A binder for this site has to cover greasy side chains, accommodate the acidic ones beside them, and find partners for an exposed stretch of backbone. Burying nonpolar surface usually pays, while stripping water from an unpartnered charge or peptide group is costly. The target is a DNA-binding response regulator of the OmpR family from Sphingobacteriaceae, possibly just one domain of it, and the binder is a 92-residue miniprotein. Nothing here is measured: every structure and outcome comes from computational prediction.

Target sequence: MKRILVIEDDQDIADIVEYALTEKYMVQTQTDNNLILNSIENFTPDLIMLDNQLGQKNAPEIIKQIKSVDAYKNIPFVLFSGHHDIKRIAIEIDADAYLAKPFSLVDLYSCIDLVLTDCA

Starting binder: QLNLDAELVKILEVIIKAVNFDEDKIDKVLWFTDSPNGEAAFLVRTKDGEKILLTQDFEKDDDSGKYTPKVKIEEVTPDTLKKYLEIYKILQ

Modelled complex:
Amino acid sequence: MKRILVIEDDQDIADIVEYALTEKYMVQTQTDNNLILNSIENFTPDLIMLDNQLGQKNAPEIIKQIKSVDAYKNIPFVLFSGHHDIKRIAIEIDADAYLAKPFSLVDLYSCIDLVLTDCA
Amino acid sequence: QLNLDAELVKILEVIIKAVNFDEDKIDKVLWFTDSPNGEAAFLVRTKDGEKILLTQDFEKDDDSGKYTPKVKIEEVTPDTLKKYLEIYKILQ
């Protein structure tokens, strides 16, 4: 069963994404940007869903932190944002996919399945 | 801004008007689900921090066999959230 780490500081969104995904995936959420590397170490995710903004850090800063660790640099990730310019940001940070907020359940599952299949 | 496409905005506006919900209270749509049949659910967070479900479904009239729209506001509970996630799962 594939393991999805959801990095999201809005607890309502994090809870809903976890609730929607736990039938098919193992899911952990992380809302604290200081604990991201600890979560990756302890959970060993197959895919990371990342919000564009987490507290004081933005997605480019968080991805740079994750990729600074060789063991984590190849974990595929999905940019998960309500930002109107989400496509440009996803290209800038070399995200494997992006998913606009608010999302449909179909798009959520399709996005995750596609990334996990292509990066498998 | 709700950040929804035009078709979803039209559906949400129909629901809002039908249940006489004050759309100025909406802070954010958290998620939605819909179907080709026009069934829809929108999980909404209000500016006061409440979470509600704004839903459109269809009920079959036993006498005519026709479907009529049923629109409602529901509280978000584990049971109502699970209900809408399970109903729309079949359409995926």

At the start, the binder's first strand, from Val29 to Phe32, lies against the target's Ile13, Ile16 and the loop from Pro102 to Ser104. The binder's Arg45 and Lys51 meet target aspartates, and its second helix runs past the target's Tyr19, Glu23 and Leu105. Each variant is made from the best design so far, the incumbent, and compared with it.

## Variant 1: R45D

R45D probably leaves the binder holding the target far less tightly. Arg45, on the binder's second strand, forms salt bridges with the target's Asp10 and Asp12. With aspartate there, the model finds no reliable placement for the binder. The likely reason is that a short negative side chain both gives up the bridges and faces acids that repel it. The starting design remains the incumbent.

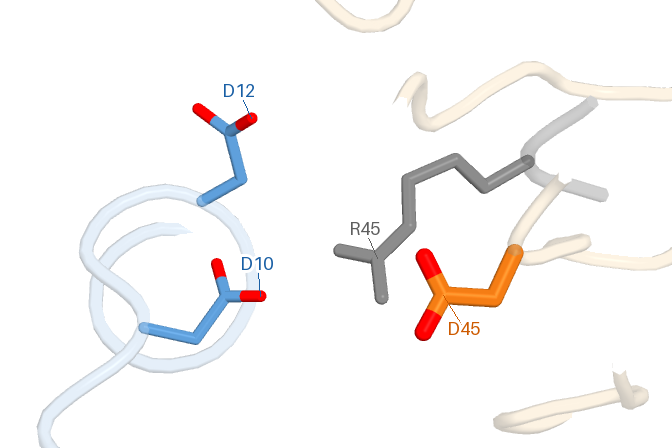
R45D beside the target's Asp10 and Asp12, with the old side chain gray, the new one orange and target residues blue. Each close-up shows one of several predicted models, with close polar atoms joined by dashes; the discussion ignores those that don't recur across predictions.

## Variant 2: K10R

The prediction for K10R is affinity-neutral. Position 10 is in the binder's first helix, where neither lysine nor arginine keeps in contact with the target. The swap also preserves the charge, and it is not retained.

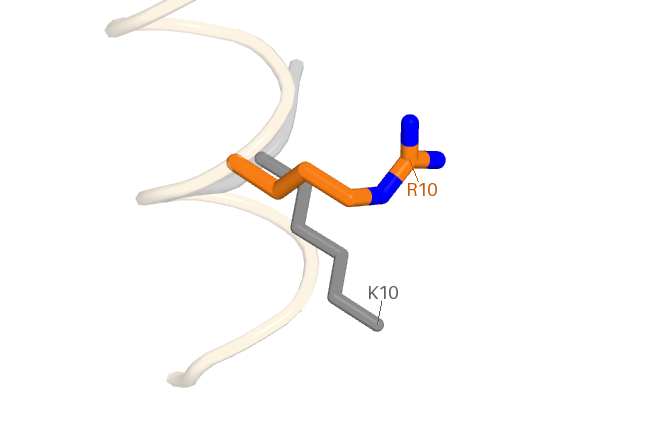
K10R, with no target residue near enough to draw.

## Variant 3: W31L+F32Y+V71A

For W31L+F32Y+V71A, the computed outcome is a large improvement in engagement. On the binder's first strand, Trp31 rests against the target's Ile16 and Phe103; leucine keeps those partners and adds Leu105. Tyr32, like the phenylalanine before it, lies along the target's Pro102, Phe103 and Ser104 and makes a backbone hydrogen bond with Phe103. It now bonds to the backbone of Leu105 too, and the binder's Thr33 also meets that leucine. Position 71, on the fourth strand, is away from the target with either side chain.

Replacing a bulky indole with leucine may let the strand settle more snugly, but the swaps arrive together and none can take sole credit. All three enter the new incumbent.

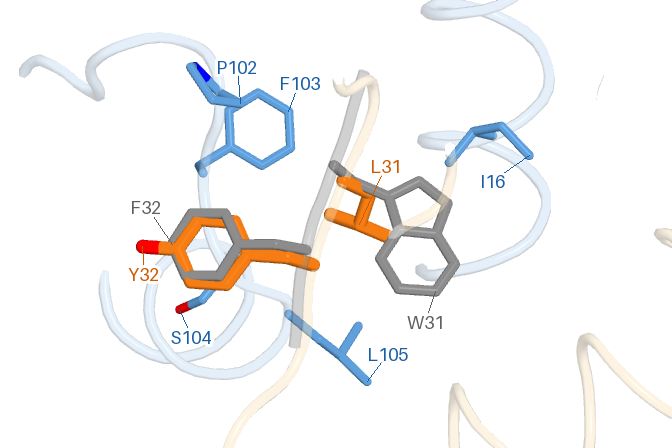
W31L and F32Y with the target's Ile16, Pro102, Phe103, Ser104 and Leu105.

## Variant 4: L85V

The binder with L85V should bind less avidly than the incumbent. Leu85, in the binder's second helix, reaches the target's Tyr19 and Leu105, whereas the shorter valine reaches only Tyr19. Elsewhere, the binder's Leu30 gains the target's Ile16, and its Tyr88 comes against Val106 and Tyr109. In this setting, those additions apparently fail to make up for the lost reach. Leucine stays.

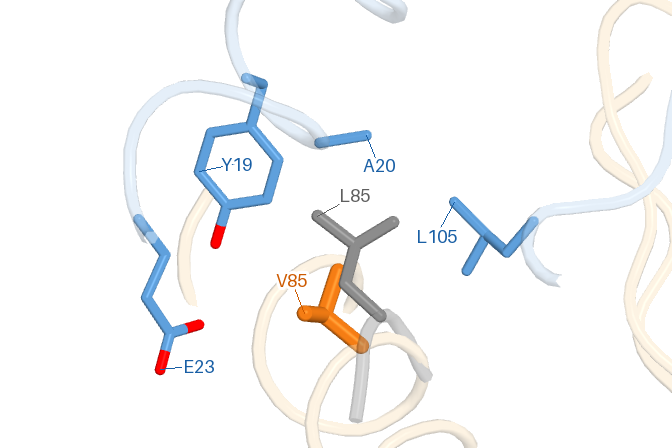
L85V with the target's Tyr19, Ala20, Glu23 and Leu105.

## Variant 5: G65D

In the model, the G65D variant seems to bind about as strongly as the incumbent. Position 65, on the binder's fourth strand, has no lasting target contact before or after. The binder's Leu81 picks up the target's Ile16 and its Thr33 lets go of Leu105, a reminder that individual contacts can change with no net effect. The swap is set aside.

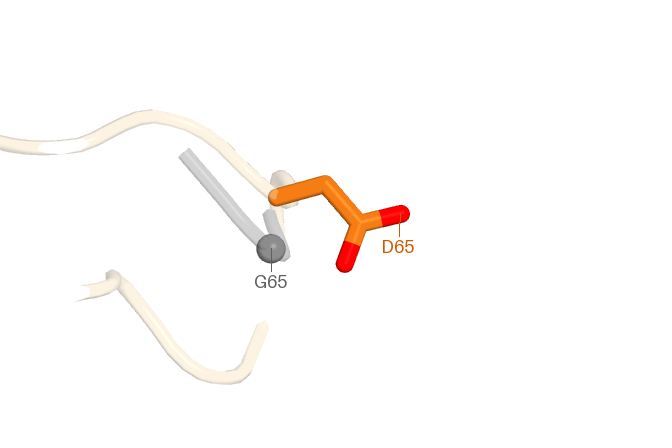
G65D, with the old binder laid onto the new pose and no target residue near enough to draw.

## Variant 6: Y88M

Y88M alters the binder's second helix, and the predicted grip tightens. Tyr88 has no steady partner in the incumbent, and methionine only grazes the target's Leu105, so direct contact explains little.

More happens around it. The binder's Leu30 gains the target's Ile16, Leu31 gains Ser104, and the terminal Gln92 hydrogen-bonds to the backbone of Val106. Meanwhile the binder's Tyr32 loses its backbone bond to Leu105, and Thr33 parts from the same residue. A flexible side chain in place of a rigid ring may allow the helix to seat differently. Met88 is carried forward.

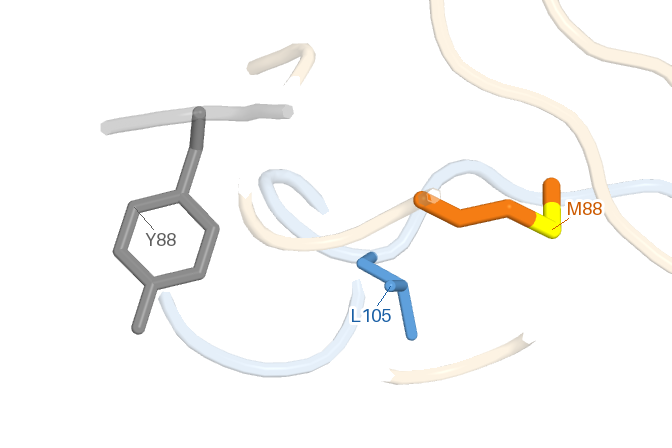
Y88M near the target's Leu105, with the old binder laid onto the new pose.

## Variant 7: L31M

L31M probably weakens the binder's hold. Methionine keeps leucine's contacts with the target's Ile16, Phe103 and Leu105 but loses Ser104, and the binder shifts. Its Tyr32 and Thr33 recover their links to Leu105, and its Lys82 meets Glu23 as Glu86 moves off. However, the binder's Leu85 leaves the target's Tyr19, and Gln92 loses its bond to Val106.

Both side chains are nonpolar and similar in volume, which suggests that shape matters here: the longer, unbranched methionine may seat the whole binder less well. Leu31 stays.

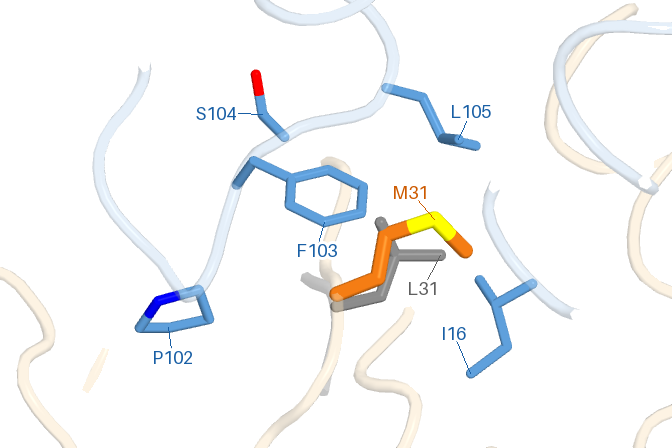
L31M with the target's Ile16, Pro102, Phe103, Ser104 and Leu105.

## Variant 8: L31G

L31G is predicted to be strongly affinity-reducing. The leucine that lies against the target's Ile16, Phe103, Ser104 and Leu105 is gone, and no dependable complex emerges. Glycine presumably leaves this greasy patch unfilled, and its flexible backbone may also unsettle the binder's strand. The incumbent stands.

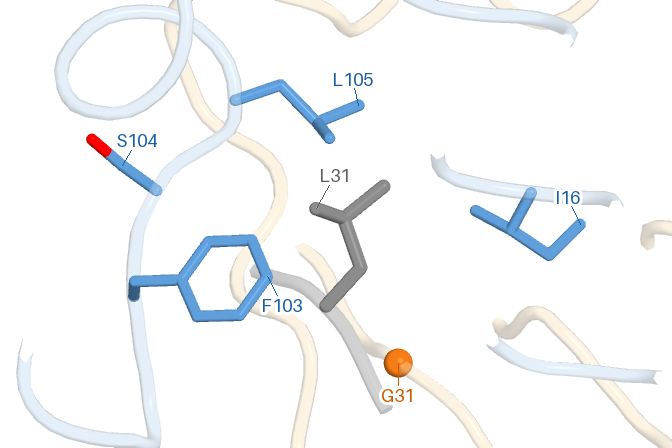
L31G with the target's Ile16, Phe103, Ser104 and Leu105.

## Variant 9: E86K

The modelled outcome of E86K is a loss of engagement. Glu86, in the binder's second helix, sits close to the target's Glu23, so reversing its charge looks attractive on paper. Yet lysine forms no salt bridge or other stable contact. The binder's Tyr32 regains its backbone bond to the target's Leu105, but Leu30 loses Ile16 and Gln92 disengages from Val106. Why these changes follow is unclear, and Glu86 is kept.

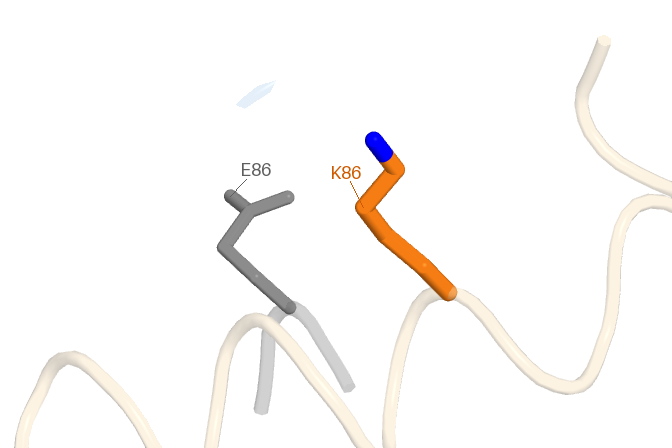
E86K, with the old binder laid onto the new pose and no target residue near enough to draw.

## Variant 10: L85V

With L85V, now made alongside Met88, the binder is expected to bind more avidly than the incumbent. Here the binder's Leu85 touches the target's Ile16 and Tyr19, so it has no Leu105 contact to lose. Valine keeps both partners and adds Ala20, while the binder's Leu31 gives up Ser104.

The only sequence difference from variant 4 is at position 88. A reasonable inference is that Met88 changes where position 85 sits, so that a compact side chain fits better against the target's helix. The value of a swap can depend on its neighbours. Val85 joins the incumbent.

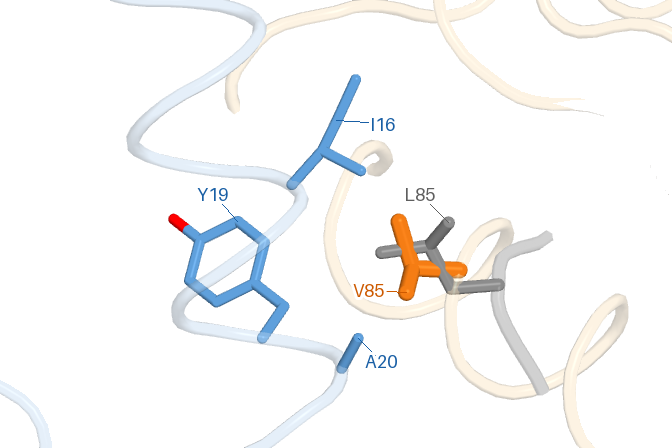
L85V with the target's Ile16, Tyr19 and Ala20.

## Variant 11: A18S

The A18S variant appears, by prediction, to bind about as strongly as the incumbent. Neither side chain at this position in the binder's first helix engages the target, so the added hydroxyl has no partner across the interface. Alanine remains.

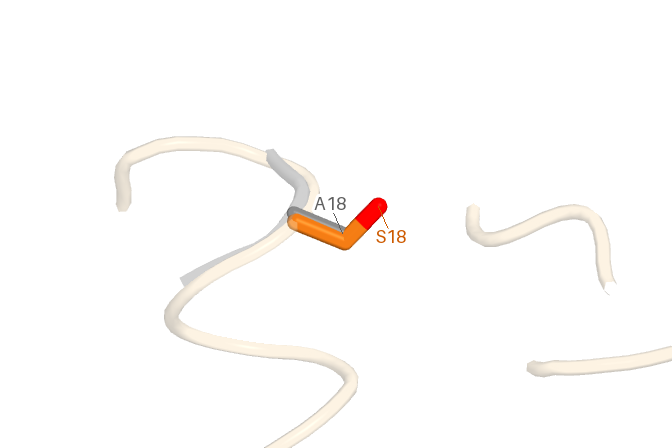
A18S, with no target residue near enough to draw.

## Variant 12: V29L+L31M+R45Y

The binder is altered by V29L+L31M+R45Y, and its computed grip loosens drastically. In the incumbent, Val29 touches the target's Pro102, Leu31 covers Ile16, Phe103 and Leu105, and Arg45 pairs with Asp10 and Asp12. The variant cannot be placed with any certainty.

Tyrosine cannot supply arginine's positive charge, and L31M was unfavorable alone in an earlier incumbent. Either could contribute, as could the larger side chain at 29. None is kept.

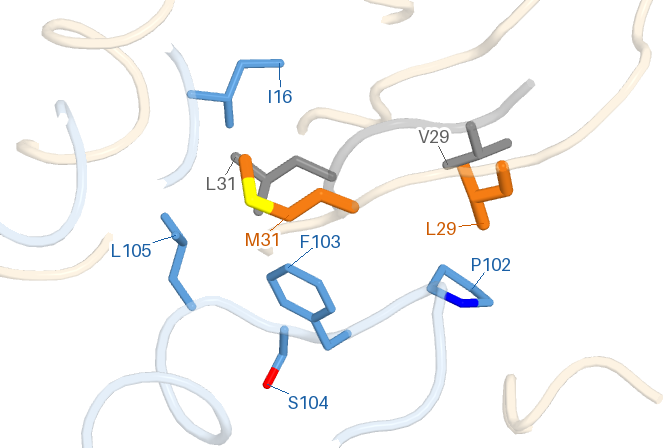
V29L and L31M with the target's Ile16, Pro102, Phe103, Ser104 and Leu105.

## Variant 13: L2A+L31E+K51R

L2A+L31E+K51R probably leaves the binder attached far less tightly. Beforehand, the binder's Leu2 brushes the target's Pro102, Leu31 occupies the nonpolar patch, and Lys51, on the third strand, lies against Asp12 and forms a salt bridge with it. Afterwards the model settles on no convincing arrangement.

Glu31 is the chief suspect, since it would bury a charge among the target's Ile16, Phe103 and Leu105, although this variant does not isolate it. All three swaps are dropped.

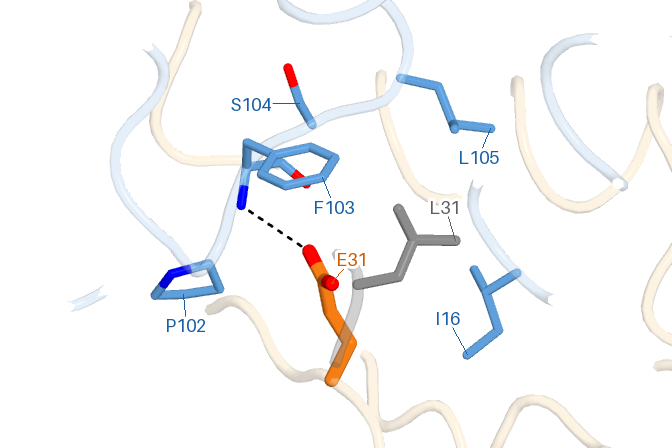
L31E with the target's Ile16, Pro102, Phe103, Ser104 and Leu105.

## Variant 14: D63P

D63P comes out as affinity-neutral in the prediction. Proline removes a charge and restricts the backbone, but this binder loop stays clear of the target with either residue. The incumbent is unchanged.

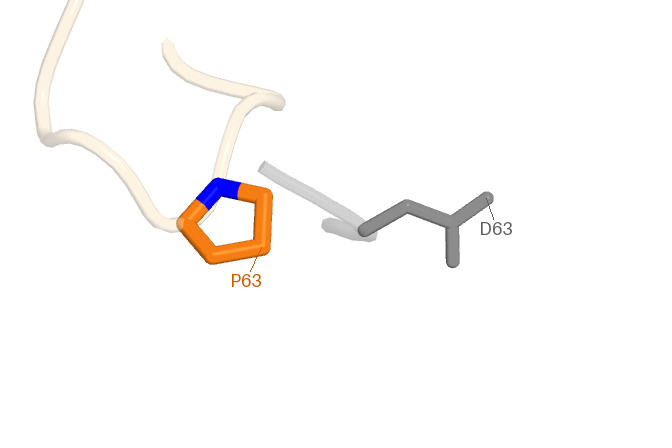
D63P, with the old binder laid onto the new pose and no target residue near enough to draw.

## Variant 15: N3R

For N3R, the predicted result is poorer engagement. Asn3, in the binder's opening loop, hydrogen-bonds to the backbone of the target's Lys101. Arginine loses that bond and leans against Ala100 instead. The short amide seems better placed to satisfy this backbone than a long, charged side chain, and Asn3 stays.

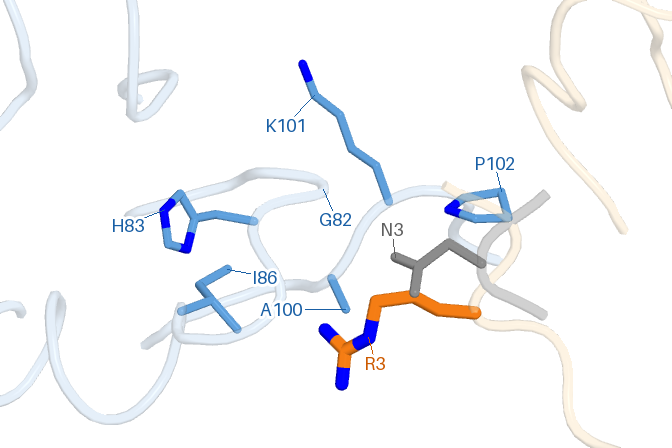
N3R with the target's Gly82, His83, Ile86, Ala100, Lys101 and Pro102.

## Variant 16: L2A+Y32F+K89R

The binder with L2A+Y32F+K89R should bind less avidly than the incumbent. Its Ala2 loses leucine's faint touch on the target's Pro102, while Asn3 gains Ala100. Phe32 keeps all of tyrosine's contacts, including the backbone bond with Phe103.

The clearest change is in the binder's second helix. Lys89 lays its chain against the target's Ala20, Leu105 and Tyr109 and pairs its charge with Glu23; arginine retains only Leu105 and Tyr109. The lost salt bridge is a plausible cause, though the other swaps cannot be cleared. None is adopted.

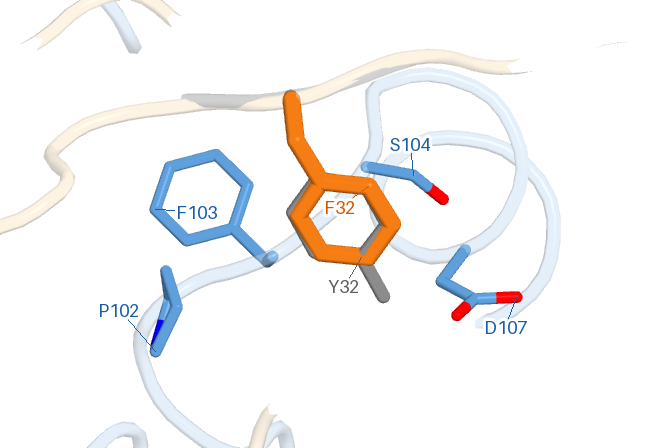
Y32F with the target's Pro102, Phe103, Ser104 and Asp107.

## Variant 17: G65D

Tried in the present incumbent, G65D seems in the model to leave binding about as strong as before. The binder's position 65 again makes no sustained contact with the target, consistent with variant 5. Glycine stays.

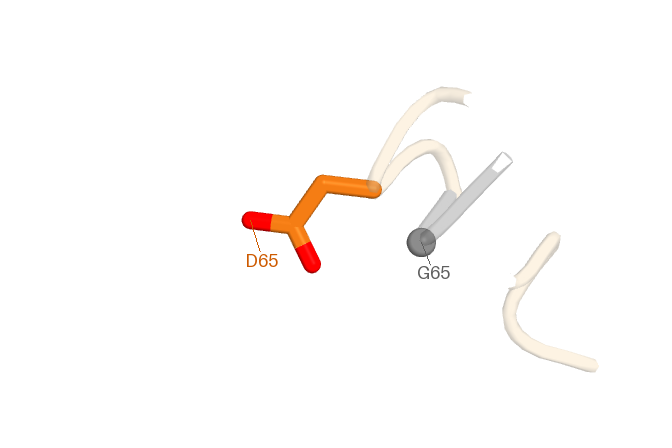
G65D, with no target residue near enough to draw.

## What the target asks of a binder

The best design overall carries W31L+F32Y+V71A+L85V+Y88M. Its interface is modelled with confidence, and it is predicted to bind far better than the starting design.

Final binder: QLNLDAELVKILEVIIKAVNFDEDKIDKVLLYTDSPNGEAAFLVRTKDGEKILLTQDFEKDDDSGKYTPKAKIEEVTPDTLKKYVEIMKILQ

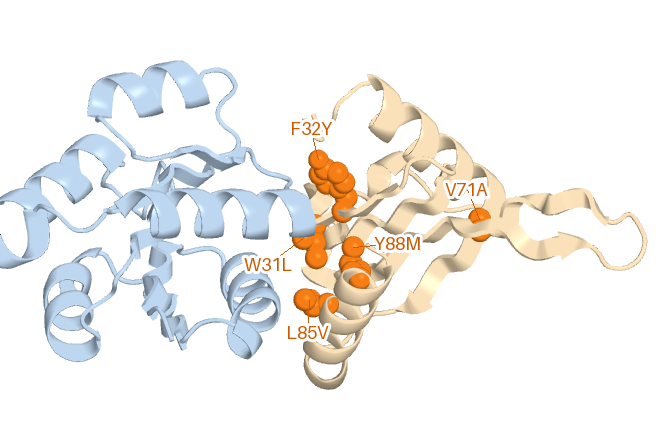
The whole final complex, with the target pale blue, the binder pale orange and side chains that differ from the start as orange spheres.

The predictions favor a well-fitted nonpolar centre. Leucine at binder position 31 covers the target's Ile16, Phe103 and Leu105, with Leu30 and Leu43 also meeting Ile16. An aromatic residue at 32, tyrosine in the best design, follows the target's Pro102 to Ser104 while its backbone bonds to Phe103. In the second helix, methionine is preferred to tyrosine at 88, and with it in place, valine at 85 suits the target's Ile16, Tyr19 and Ala20.

Around that centre, the favored design offers positive partners to the target's acids: Arg45 for Asp10 and Asp12, Lys51 for Asp12, and Lys89 for Glu23. The binder's Asn3 and Gln92 supply hydrogen bonds to the target's backbone at Lys101 and Val106.

The predictions argue against aspartate at binder position 45, glycine or methionine at 31, arginine at 3, and lysine at 86 despite the nearby acid. Glutamate at 31, tyrosine at 45 and arginine at 89 are suspect, but were seen only in combinations. The swaps tried at 10, 18, 63 and 65, all away from the interface, make little difference to predicted binding.